# Redesigning a minibinder for adenylate kinase

The target is bacterial adenylate kinase: MNIIFLGPPGAGKGTQAKILIEKYGIPQISTGDMLREHVAKGTELGLKAKEYMEKGQLVPDEIILGMVKERLSQEDAQKGFILDGFPRTVAQAEALDKILEEMGKRIEYVLALIVPDEELVIRLTGRRTCKNCGMMYHIKFKPPKEEGKCDVCGGELYQRPDDNEETVRNRLKVYHEQTAPLIEYYKKKGVLFEVDGSKSIEEITQQLINILEKK

The starting binder is: QEFPMEFAEQMEDDFDKFLTMKSGPERKEFIEYLLDELKKKLSSESNPKLKKFVQLHIDFWEEFLKLFQ

Predicted structure:
């Protein structure tokens, strides 16, 4: 069961991925996690990627694809996997398909979580973090007992600098611009499934299970 | 269960923010900010799996911080 998750920041991909990982016993493979592990271990690919990121440059596709190929070759990925954060471009998707074909595999499901931008703005801009202990709150969905105070340590709650509405809306615009061609690519391949990400966690999970277990 | 998933999503978001920043002092300050938050989270976390996940992120950002020293 070879899966790609698509969704903007705040869509709940991590929540659903964890549920599916536990249900099906398949690994989540994220670009960020692979980069972090390669850099921490000091691998050749990790050191190359670090140089680009320090210059404010995008990591070249050949480096990312090398990490992906290595990760997909591991034993725990042979029953299936969930890719998150990759591919981000049609070129990366084409290269991924070629790598998988060489392994006798293919992407079987591209699960796109669809959430209205106005809902994502509320989810992201309403986040609060305790300055002292890092406990996370949401002013609407998980409010503290006393406004501006952490329930755990009594510390001050603050909004992270990049959770302001202007920044959030710009990131959503960039996401949609990057994702539109990718959605079309996988739709033409017949593996794209759109999922209503505005539903409850349980309702979203049931939609995913219905897709994955349907013949 | 809700805390690890929300935290993991925020860590991916922070990585994406870093990638969009111009190089220089702004990026160093962002890394220092992230490390401060992560170290506070590590000291307050009792779940062994989440502590390991947090430590991996600390190790990652500390490698980047070395290049500004």
């Amino acid at each position: 069961m070879n899966i790609i998750f698509l969704g903007p920041p705040g869509a709940g991909k991590g929540t659903q991925a964890k549920i599916l990982i536990e249900k099906y016993g398949i690994p989540q493979i994220s670009t960020g996690d692979m980069l972090r592990e390669h850099v921490a271990k000091g691998t050749e690919l990790g050191l190359k990627a670090k140089e680009y990121m320090e210059k404010g440059q995008l990591v070249p596709d050949e480096i990312i694809l090398g990490m992906v190929k290595e990760r997909l070759s591991q034993e725990d990925a042979q029953k299936g996997f969930i890719l998150d954060g990759f591919p981000r471009t049609v070129a990366q998707a084409e290269a991924l398909d070629k790598i998988l074909e060489e392994m006798g595999k293919r992407i079987e499901y591209v699960l796109a979580l669809i959430v209205p931008d106005e809902e994502l703005v509320i989810r992201l801009t309403g986040r609060r973090t305790c300055k002292n202990c890092g406990m996370m709150y949401h002013i609407k969905f998980k409010p503290p007992k006393e406004e501006g105070k952490c329930d755990v340590c009594g510390g001050e709650l603050y909004q992270r600098p990049d959770d302001n509405e202007e920044t959030v809306r710009n990131r959503l615009k960039v996401y949609h611009e990057q994702t539109a061609p990718l959605i079309e690519y996988y739709k033409k391949k017949g593996v794209l499934f759109e999922v209503d990400g505005s539903k409850s966690i349980e309702e979203i999970t049931q939609q995913l299970i219905n897709i994955l277990e349907k013949k | 269960q809700e805390f690890p998933m929300e935290f993991a999503e925020q860590m991916e978001d922070d990585f994406d923010k870093f990638l969009t920043m111009k190089s220089g002092p702004e990026r160093k300050e962002f890394i220092e900010y992230l490390l401060d938050e992560l170290k506070k989270k590590l000291s307050s976390e009792s779940n062994p799996k989440l502590k390991k996940f947090v430590q991996l992120h600390i190790d990652f950002w500390e490698e980047f911080l070395k290049l500004f020293q």

Every structure and effect on binding described here comes from computation, not experiment.

## Glu9 to aspartate, Ser23 to threonine

Q: The starting binder has no reliably modelled position on the target. How do aspartate in place of its Glu9 and threonine in place of Ser23 affect recognition?

A: Predicted recognition improves, making this the current lead. Asp9, in the binder's first helix, hydrogen-bonds to target Thr15, while loop residue Thr23 grazes target Gly56. Either replacement could be responsible.

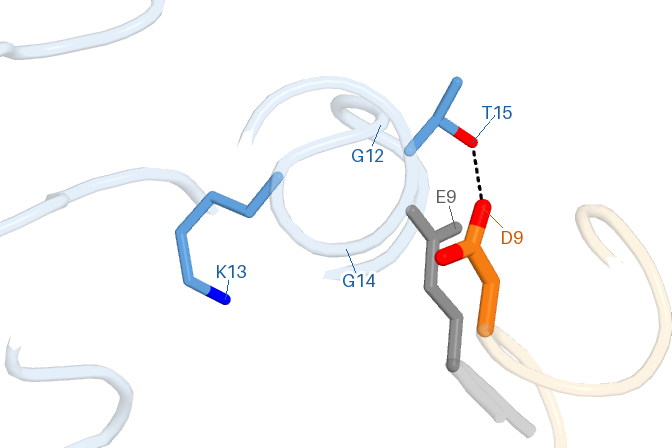
Aspartate (orange) in place of Glu9 (gray), with target Gly12 through Thr15 (blue). These views use one predicted model apiece and draw its polar contacts as dashes; some don't hold up in repeat predictions, and the text doesn't count them.

## Phe68 to tyrosine

Q: Phe68, in the binder's third helix, rests against target Glu54. With tyrosine in its place, is the binder less sticky?

A: No, it is predicted to be stickier and becomes the current lead. Tyr68 packs against target Met53 and Glu54 and hydrogen-bonds to the Met53 backbone. The added hydroxyl probably helps anchor the ring.

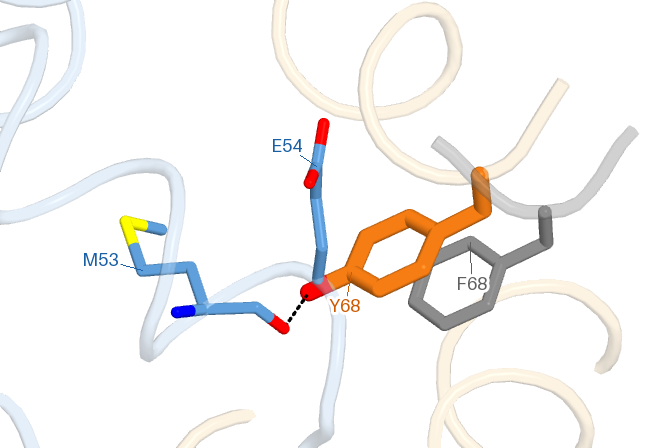
Tyrosine in place of Phe68, with target Met53 and Glu54.

## Leu19 to tyrosine

Q: First-helix Leu19 only brushes target Leu58 and Arg88. Does tyrosine in its place make a weaker binder?

A: Yes, predicted binding is weaker. Tyr19 meets target Leu58 and Val59 and hydrogen-bonds to the Val59 backbone, but the binder shifts, and its Met5 and Asp9 lose their hydrogen bonds to target Thr15. In this design, that loss may outweigh the gain.

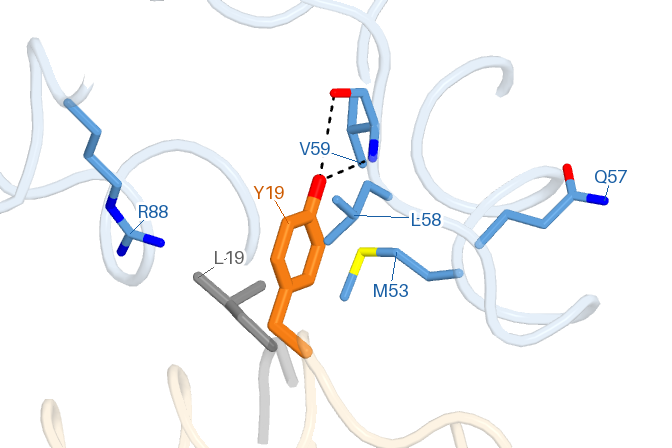
Tyrosine in place of Leu19, with target Leu58, Val59 and Arg88.

## Asp13 to glutamate, Lys17 to arginine, Leu34 to isoleucine

Q: Binder Asp13 forms salt bridges with target Arg127 and Arg171, as Lys17 does with target Asp162 and Asp163. Second-helix Leu34 grazes target Arg160. What happens to affinity with glutamate in place of Asp13, arginine in place of Lys17 and isoleucine in place of Leu34?

A: Computed affinity decreases. Glu13 keeps both bridges, but Arg17 loses target Asp163, Ile34 has no lasting contact, and binder Leu67 leaves target Met53. Preserving charge while changing shape may spoil the fit.

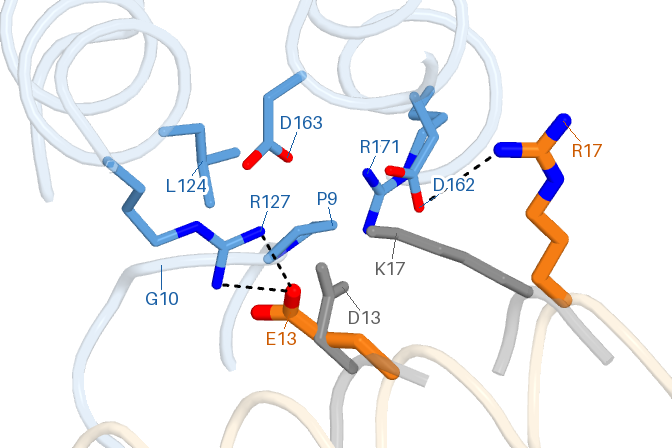
Arginine in place of Lys17 and glutamate in place of Asp13, with target Arg127, Asp162, Asp163 and Arg171.

## Glu12 to serine, Asp14 to glutamate, Tyr68 to arginine

Q: Binder Glu12 and Asp14 pair with target Lys13 and Arg160, respectively, while Tyr68 holds target Met53 and Glu54. How does recognition respond to serine in place of Glu12, glutamate in place of Asp14 and arginine in place of Tyr68?

A: Predicted recognition suffers greatly, and no dependable binding position remains. Removing a salt bridge and an aromatic anchor together may be too much.

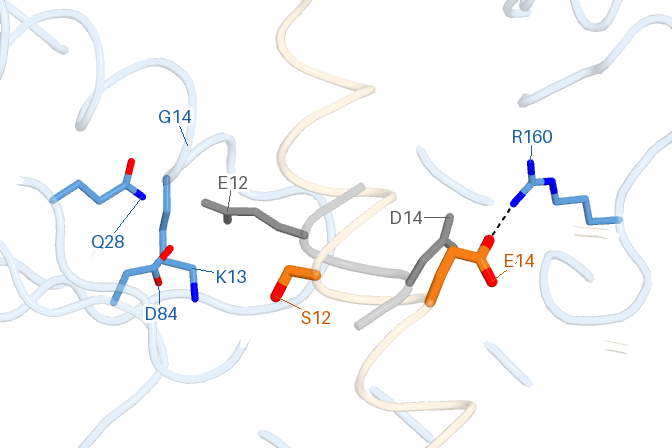
Serine in place of Glu12 and glutamate in place of Asp14, with target Lys13, Gln28 and Arg160.

## Glu12 and Glu63 to tyrosine

Q: Binder Glu12 also hydrogen-bonds to target Gly14 and Gln28, while third-helix Glu63 lies against target Arg36 and Ala40. With tyrosine in place of each, is the binder less sticky?

A: Yes, it is modelled as less sticky. Tyr12 contacts target Gln28, Ser30 and Asp33, and Tyr63 touches target Val39. Lost salt bridges to target Lys13 and Asp163 may explain the decline.

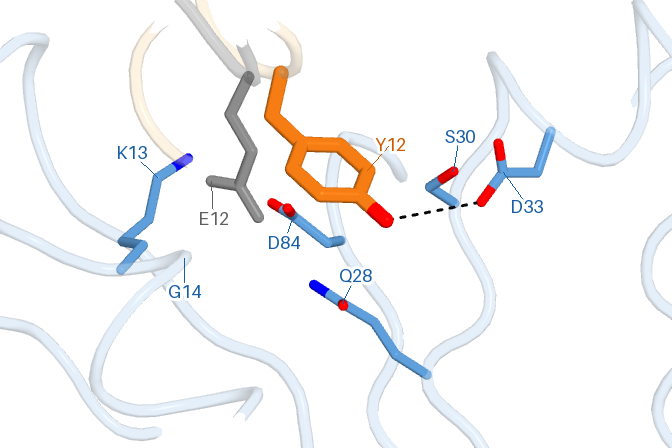
Tyrosine in place of Glu12, with target Lys13, Gln28, Ser30 and Asp33.

## Glu12 to leucine, Glu37 to methionine, Phe64 to isoleucine

Q: Binder Glu12 pairs with target Lys13, second-helix Glu37 bonds to target Tyr158 and Arg160, and Phe64 nestles against target Leu35, Arg36 and Met53. Do leucine in place of Glu12, methionine in place of Glu37 and isoleucine in place of Phe64 weaken binding?

A: Yes, predicted binding is far weaker, and the binder cannot be placed reliably. Losing both acids and a large ring probably undermines several anchors at once.

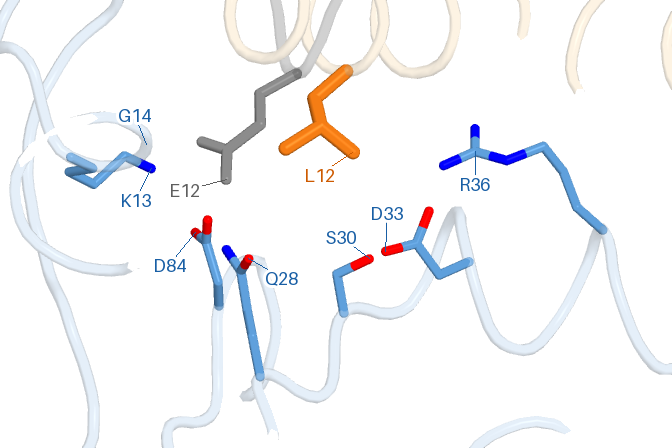
Leucine in place of Glu12, with target Lys13, Gly14 and Gln28.

## Arg27 to serine

Q: Second-helix Arg27 hydrogen-bonds to the target's Met53 backbone and touches its Gly56. What does serine in place of Arg27 do to affinity?

A: Expected affinity decreases. Ser27 makes no stable contact, the binder moves, and its links to target Lys13 and Thr15 erode despite new packing elsewhere. Serine is probably too short to act as a tether.

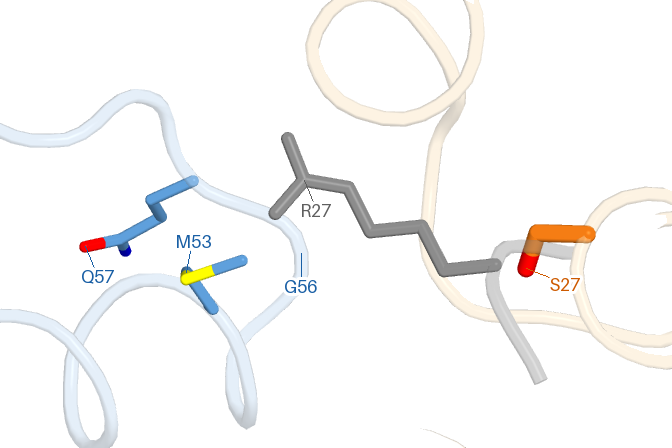
Serine in place of Arg27, with target Met53, Gly56 and Gln57.

## Phe3 to glutamine, Glu63 to valine

Q: Binder loop residue Phe3 touches target Lys18, and Glu63 meets target Arg36 and Ala40. How do glutamine in place of Phe3 and valine in place of Glu63 affect recognition?

A: Predicted recognition improves, and this becomes the current lead. Gln3 contacts target Met135, while Val63 fits against target Arg36, Val39 and Ala40. A compact nonpolar side chain plausibly suits that helical patch, though Gln3 may also contribute.

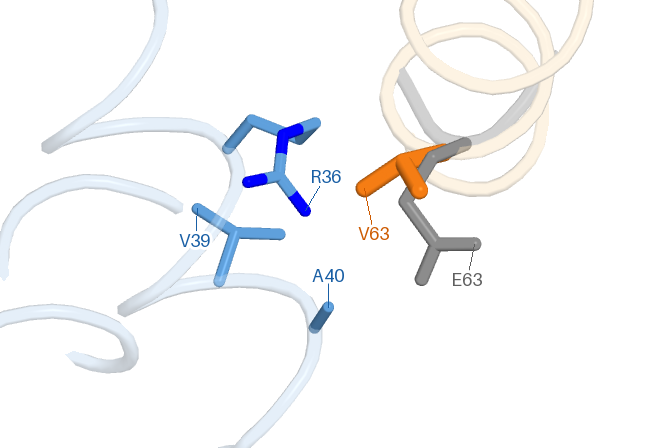
Valine in place of Glu63, with target Arg36, Val39 and Ala40.

## Asp9 to glutamate, Lys41 to arginine

Q: Binder Asp9 hydrogen-bonds to target Thr15, and second-helix Lys41 touches target Gly134. Is the binder less sticky with glutamate in place of Asp9 and arginine in place of Lys41?

A: No, it is predicted to be about equally sticky, so the current lead stays. Glu9 adds hydrogen bonds to the target backbone at Lys13 and Gly14, as Arg41 does at target Cys133 and Gly134. Why these bring no gain is unclear.

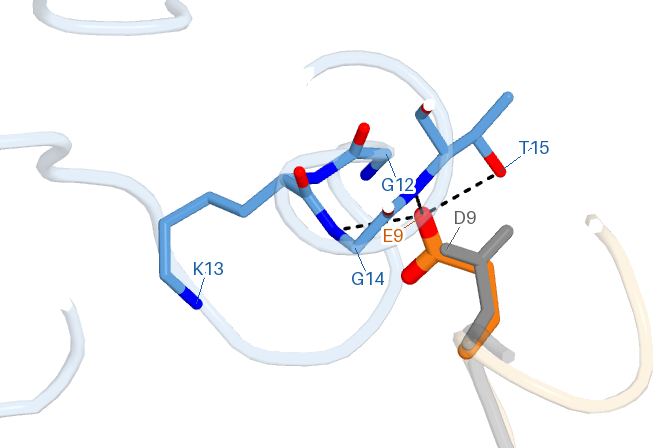
Glutamate in place of Asp9, with target Gly12 through Thr15.

## Glu6 to methionine, Phe7 to leucine, Ser44 to histidine

Q: Binder Glu6 forms a salt bridge with target Lys142, Phe7 touches target Met136, and second-helix Ser44 hydrogen-bonds to target Cys133. Do methionine in place of Glu6, leucine in place of Phe7 and histidine in place of Ser44 make a weaker binder?

A: No, a stronger one is predicted, and it becomes the current lead. Met6 spans target Met136, Tyr137 and Lys142, Leu7 skims target Met136, and His44 meets target Asn132 and Cys133. Broader packing may more than repay the lost polar bonds.

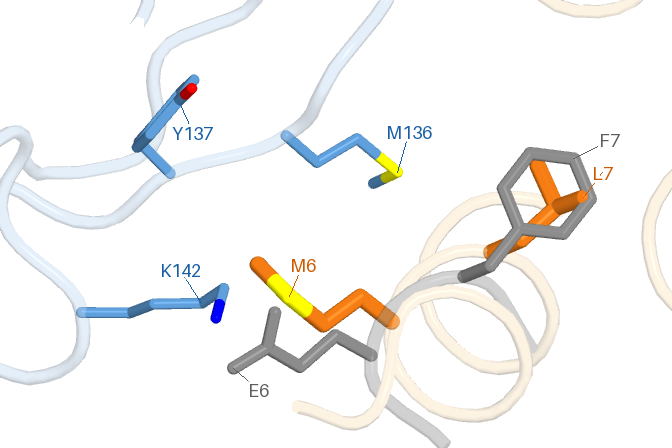
Methionine in place of Glu6 and leucine in place of Phe7, with target Met136, Tyr137 and Lys142.

## Asp9 to serine, Phe64 to histidine

Q: Binder Asp9 now hydrogen-bonds to target Gly14 and Thr15, while Phe64 covers target Leu35, Arg36 and Met53. How does recognition fare with serine in place of Asp9 and histidine in place of Phe64?

A: Modelled recognition suffers badly. The binder shifts, Ser9 has no lasting contact, and His64 retains only target Met53. The shorter, uncharged serine and the more polar ring probably loosen separate anchors.

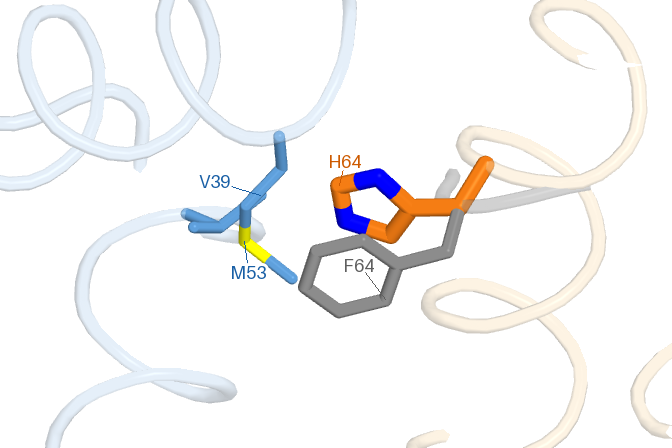
Histidine in place of Phe64, with target Val39 and Met53 and the old binder overlaid on the new pose.

## Met5 and Leu19 to tyrosine, Tyr33 to methionine

Q: Binder Met5 touches target Thr15 and Ile19, Leu19 grazes target Leu58 and Arg88, and second-helix Tyr33 contacts target Tyr158 and Arg160. What happens to affinity with tyrosine in place of both Met5 and Leu19, and methionine in place of Tyr33?

A: Computed affinity increases, making this the current lead. Tyr5 adds packing with target Lys18 and Ile201, while Met33 keeps only target Arg160. Tyr19 settles against target Leu35, Leu58 and Val59, again bonding to the Val59 backbone. It hurt on its own earlier, but here the bonds to target Thr15 survive, suggesting that its value depends on the rest of the binder.

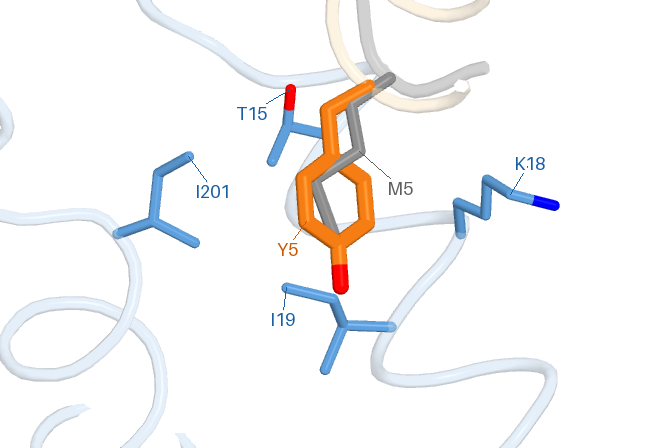
Tyrosine in place of Met5, with target Thr15, Lys18, Ile19 and Ile201.

## Lys17 to histidine

Q: Binder Lys17 pairs with target Asp162 and Asp163 but sits near the target's positive Arg127, Arg160 and Arg171. How does histidine in its place affect recognition?

A: Predicted recognition looks essentially the same, and the current lead stays. His17 hydrogen-bonds to target Asp162, while binder Asp13 and Asp16 lose bridges to target Arg171. Reduced repulsion may offset reduced attraction.

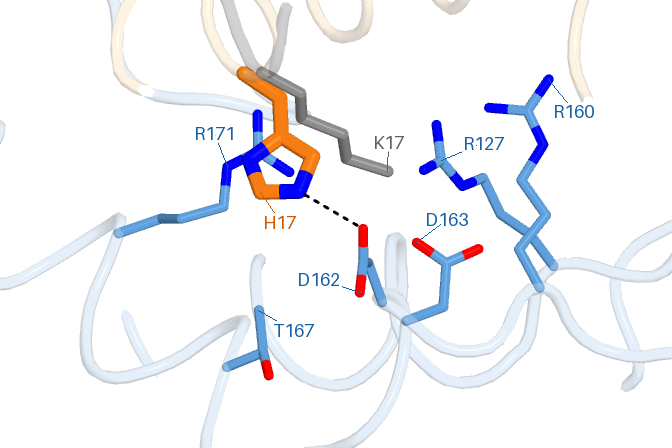
Histidine in place of Lys17, with target Asp162, Asp163 and Arg171.

## Gln10 and Lys22 to arginine

Q: Binder Gln10 leans on target Arg160, and loop residue Lys22 brushes target Lys55 and Gly56. With arginine in place of each, is the binder less sticky?

A: No, modelled stickiness is similar, and neither replacement is kept. Arg10 hydrogen-bonds to target Arg128 and Thr129, and Arg22 pairs with target Asp162. Repulsion between Arg10 and target Arg127 and Arg160 may cancel those gains.

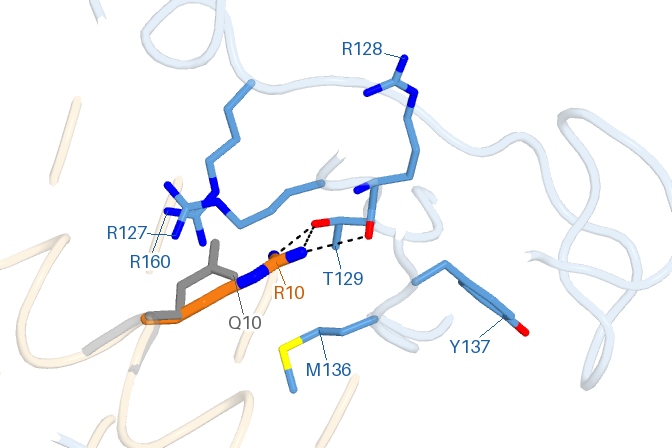
Arginine in place of Gln10, with target Arg127, Arg128, Thr129 and Arg160.

## Lys40 to asparagine

Q: Second-helix Lys40 hydrogen-bonds to the target's Lys131 backbone. Does asparagine in its place weaken binding?

A: No, predicted binding is about unchanged, so the current lead stands. Asn40 makes the same bond, suggesting that charge is unnecessary here.

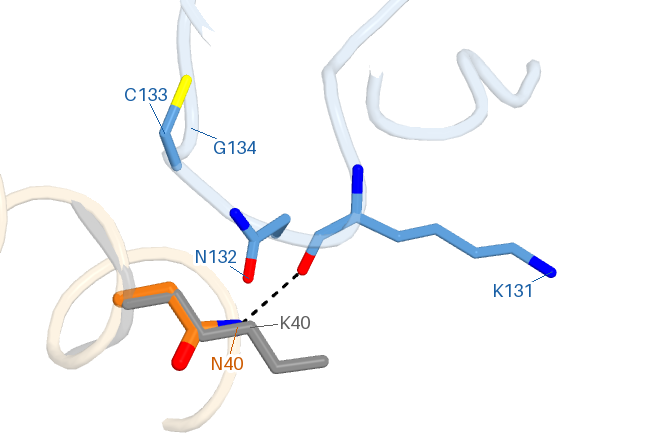
Asparagine in place of Lys40, with target Lys131 through Gly134.

## Tyr5 to histidine, Arg27 to tyrosine

Q: Binder Tyr5 lies against target Thr15, Lys18, Ile19 and Ile201, and Arg27 bonds to the target's Met53 backbone. What do histidine in place of Tyr5 and tyrosine in place of Arg27 do to affinity?

A: Expected affinity decreases. His5 loses target Lys18, Tyr27 bonds to target Gly56 instead of Met53, and binder Tyr19 loses its hydrogen bond to target Val59. The smaller ring, the relocated tether or both may be responsible.

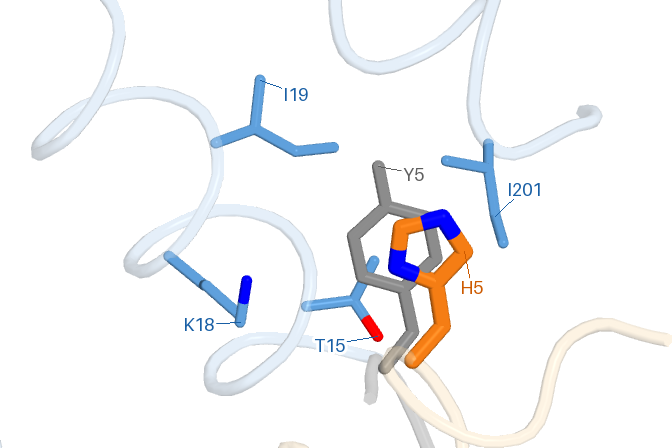
Histidine in place of Tyr5, with target Thr15, Lys18, Ile19 and Ile201.

## Gln10 to arginine, Lys40 to asparagine, Lys41 to methionine

Q: Binder Gln10 touches target Arg160, while Lys40 and Lys41 bond to the target backbone at Lys131 and Gly134. How do arginine in place of Gln10, asparagine in place of Lys40 and methionine in place of Lys41 affect recognition?

A: Predicted recognition hardly changes, and the current lead remains. Arg10 bonds to target Thr129 and Asn40 gains packing, perhaps balanced by repulsion from the target's arginines and the hydrogen bond that Met41 gives up.

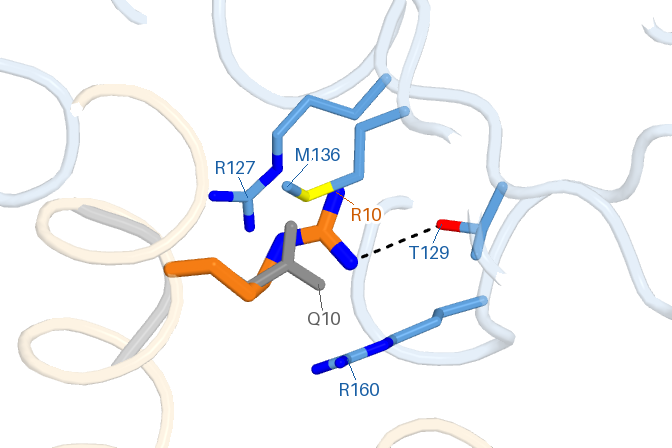
Arginine in place of Gln10, with target Arg127, Thr129, Met136 and Arg160.

## What this target wants from a binder

The best design is the one that introduces Tyr5, Tyr19 and Met33, carrying forward Gln3, Met6, Leu7, Asp9, Thr23, His44, Val63 and Tyr68. It has a confidently modelled interface and is predicted to bind far better than the start.

Its sequence is: QEQPYMLADQMEDDFDKFYTMKTGPERKEFIEMLLDELKKKLSHESNPKLKKFVQLHIDFWEVFLKLYQ

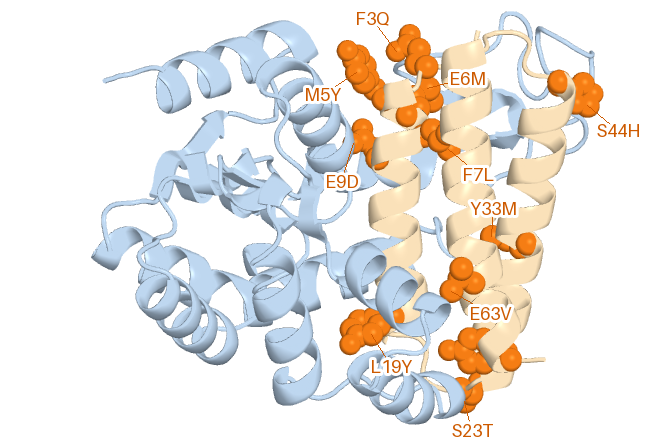
The final complex, with the target pale blue, the binder pale orange and side chains that differ from the start as orange spheres.

The predictions favor an acidic first helix. Binder position 9 accepts aspartate or glutamate beside target Gly14 and Thr15. The binder's Glu12, Asp13, Asp14 and Asp16, joined by second-helix Glu37, pair with the target's Lys13 and nearby arginines.

Around these charges, they favor nonpolar packing: a large ring at binder position 5 against target Ile19 and Ile201, methionine at 6 against target Met136 and Tyr137, and valine at 63 and phenylalanine at 64 along the target helix bearing Arg36. These preferences are inferred from combined replacements. Single replacements give firmer support to binder Arg27 and Tyr68, long hydrogen-bond donors that reach the target's Met53 backbone. Binder positions 10, 17, 22, 40 and 41 look more forgiving.

The predictions argue against shortening binder Arg27 and, from combined replacements only, against removing its acids at 9 and 12 or its Phe64. Added bulk, such as tyrosine at 19, appears acceptable only when the first helix keeps its hold on target Thr15.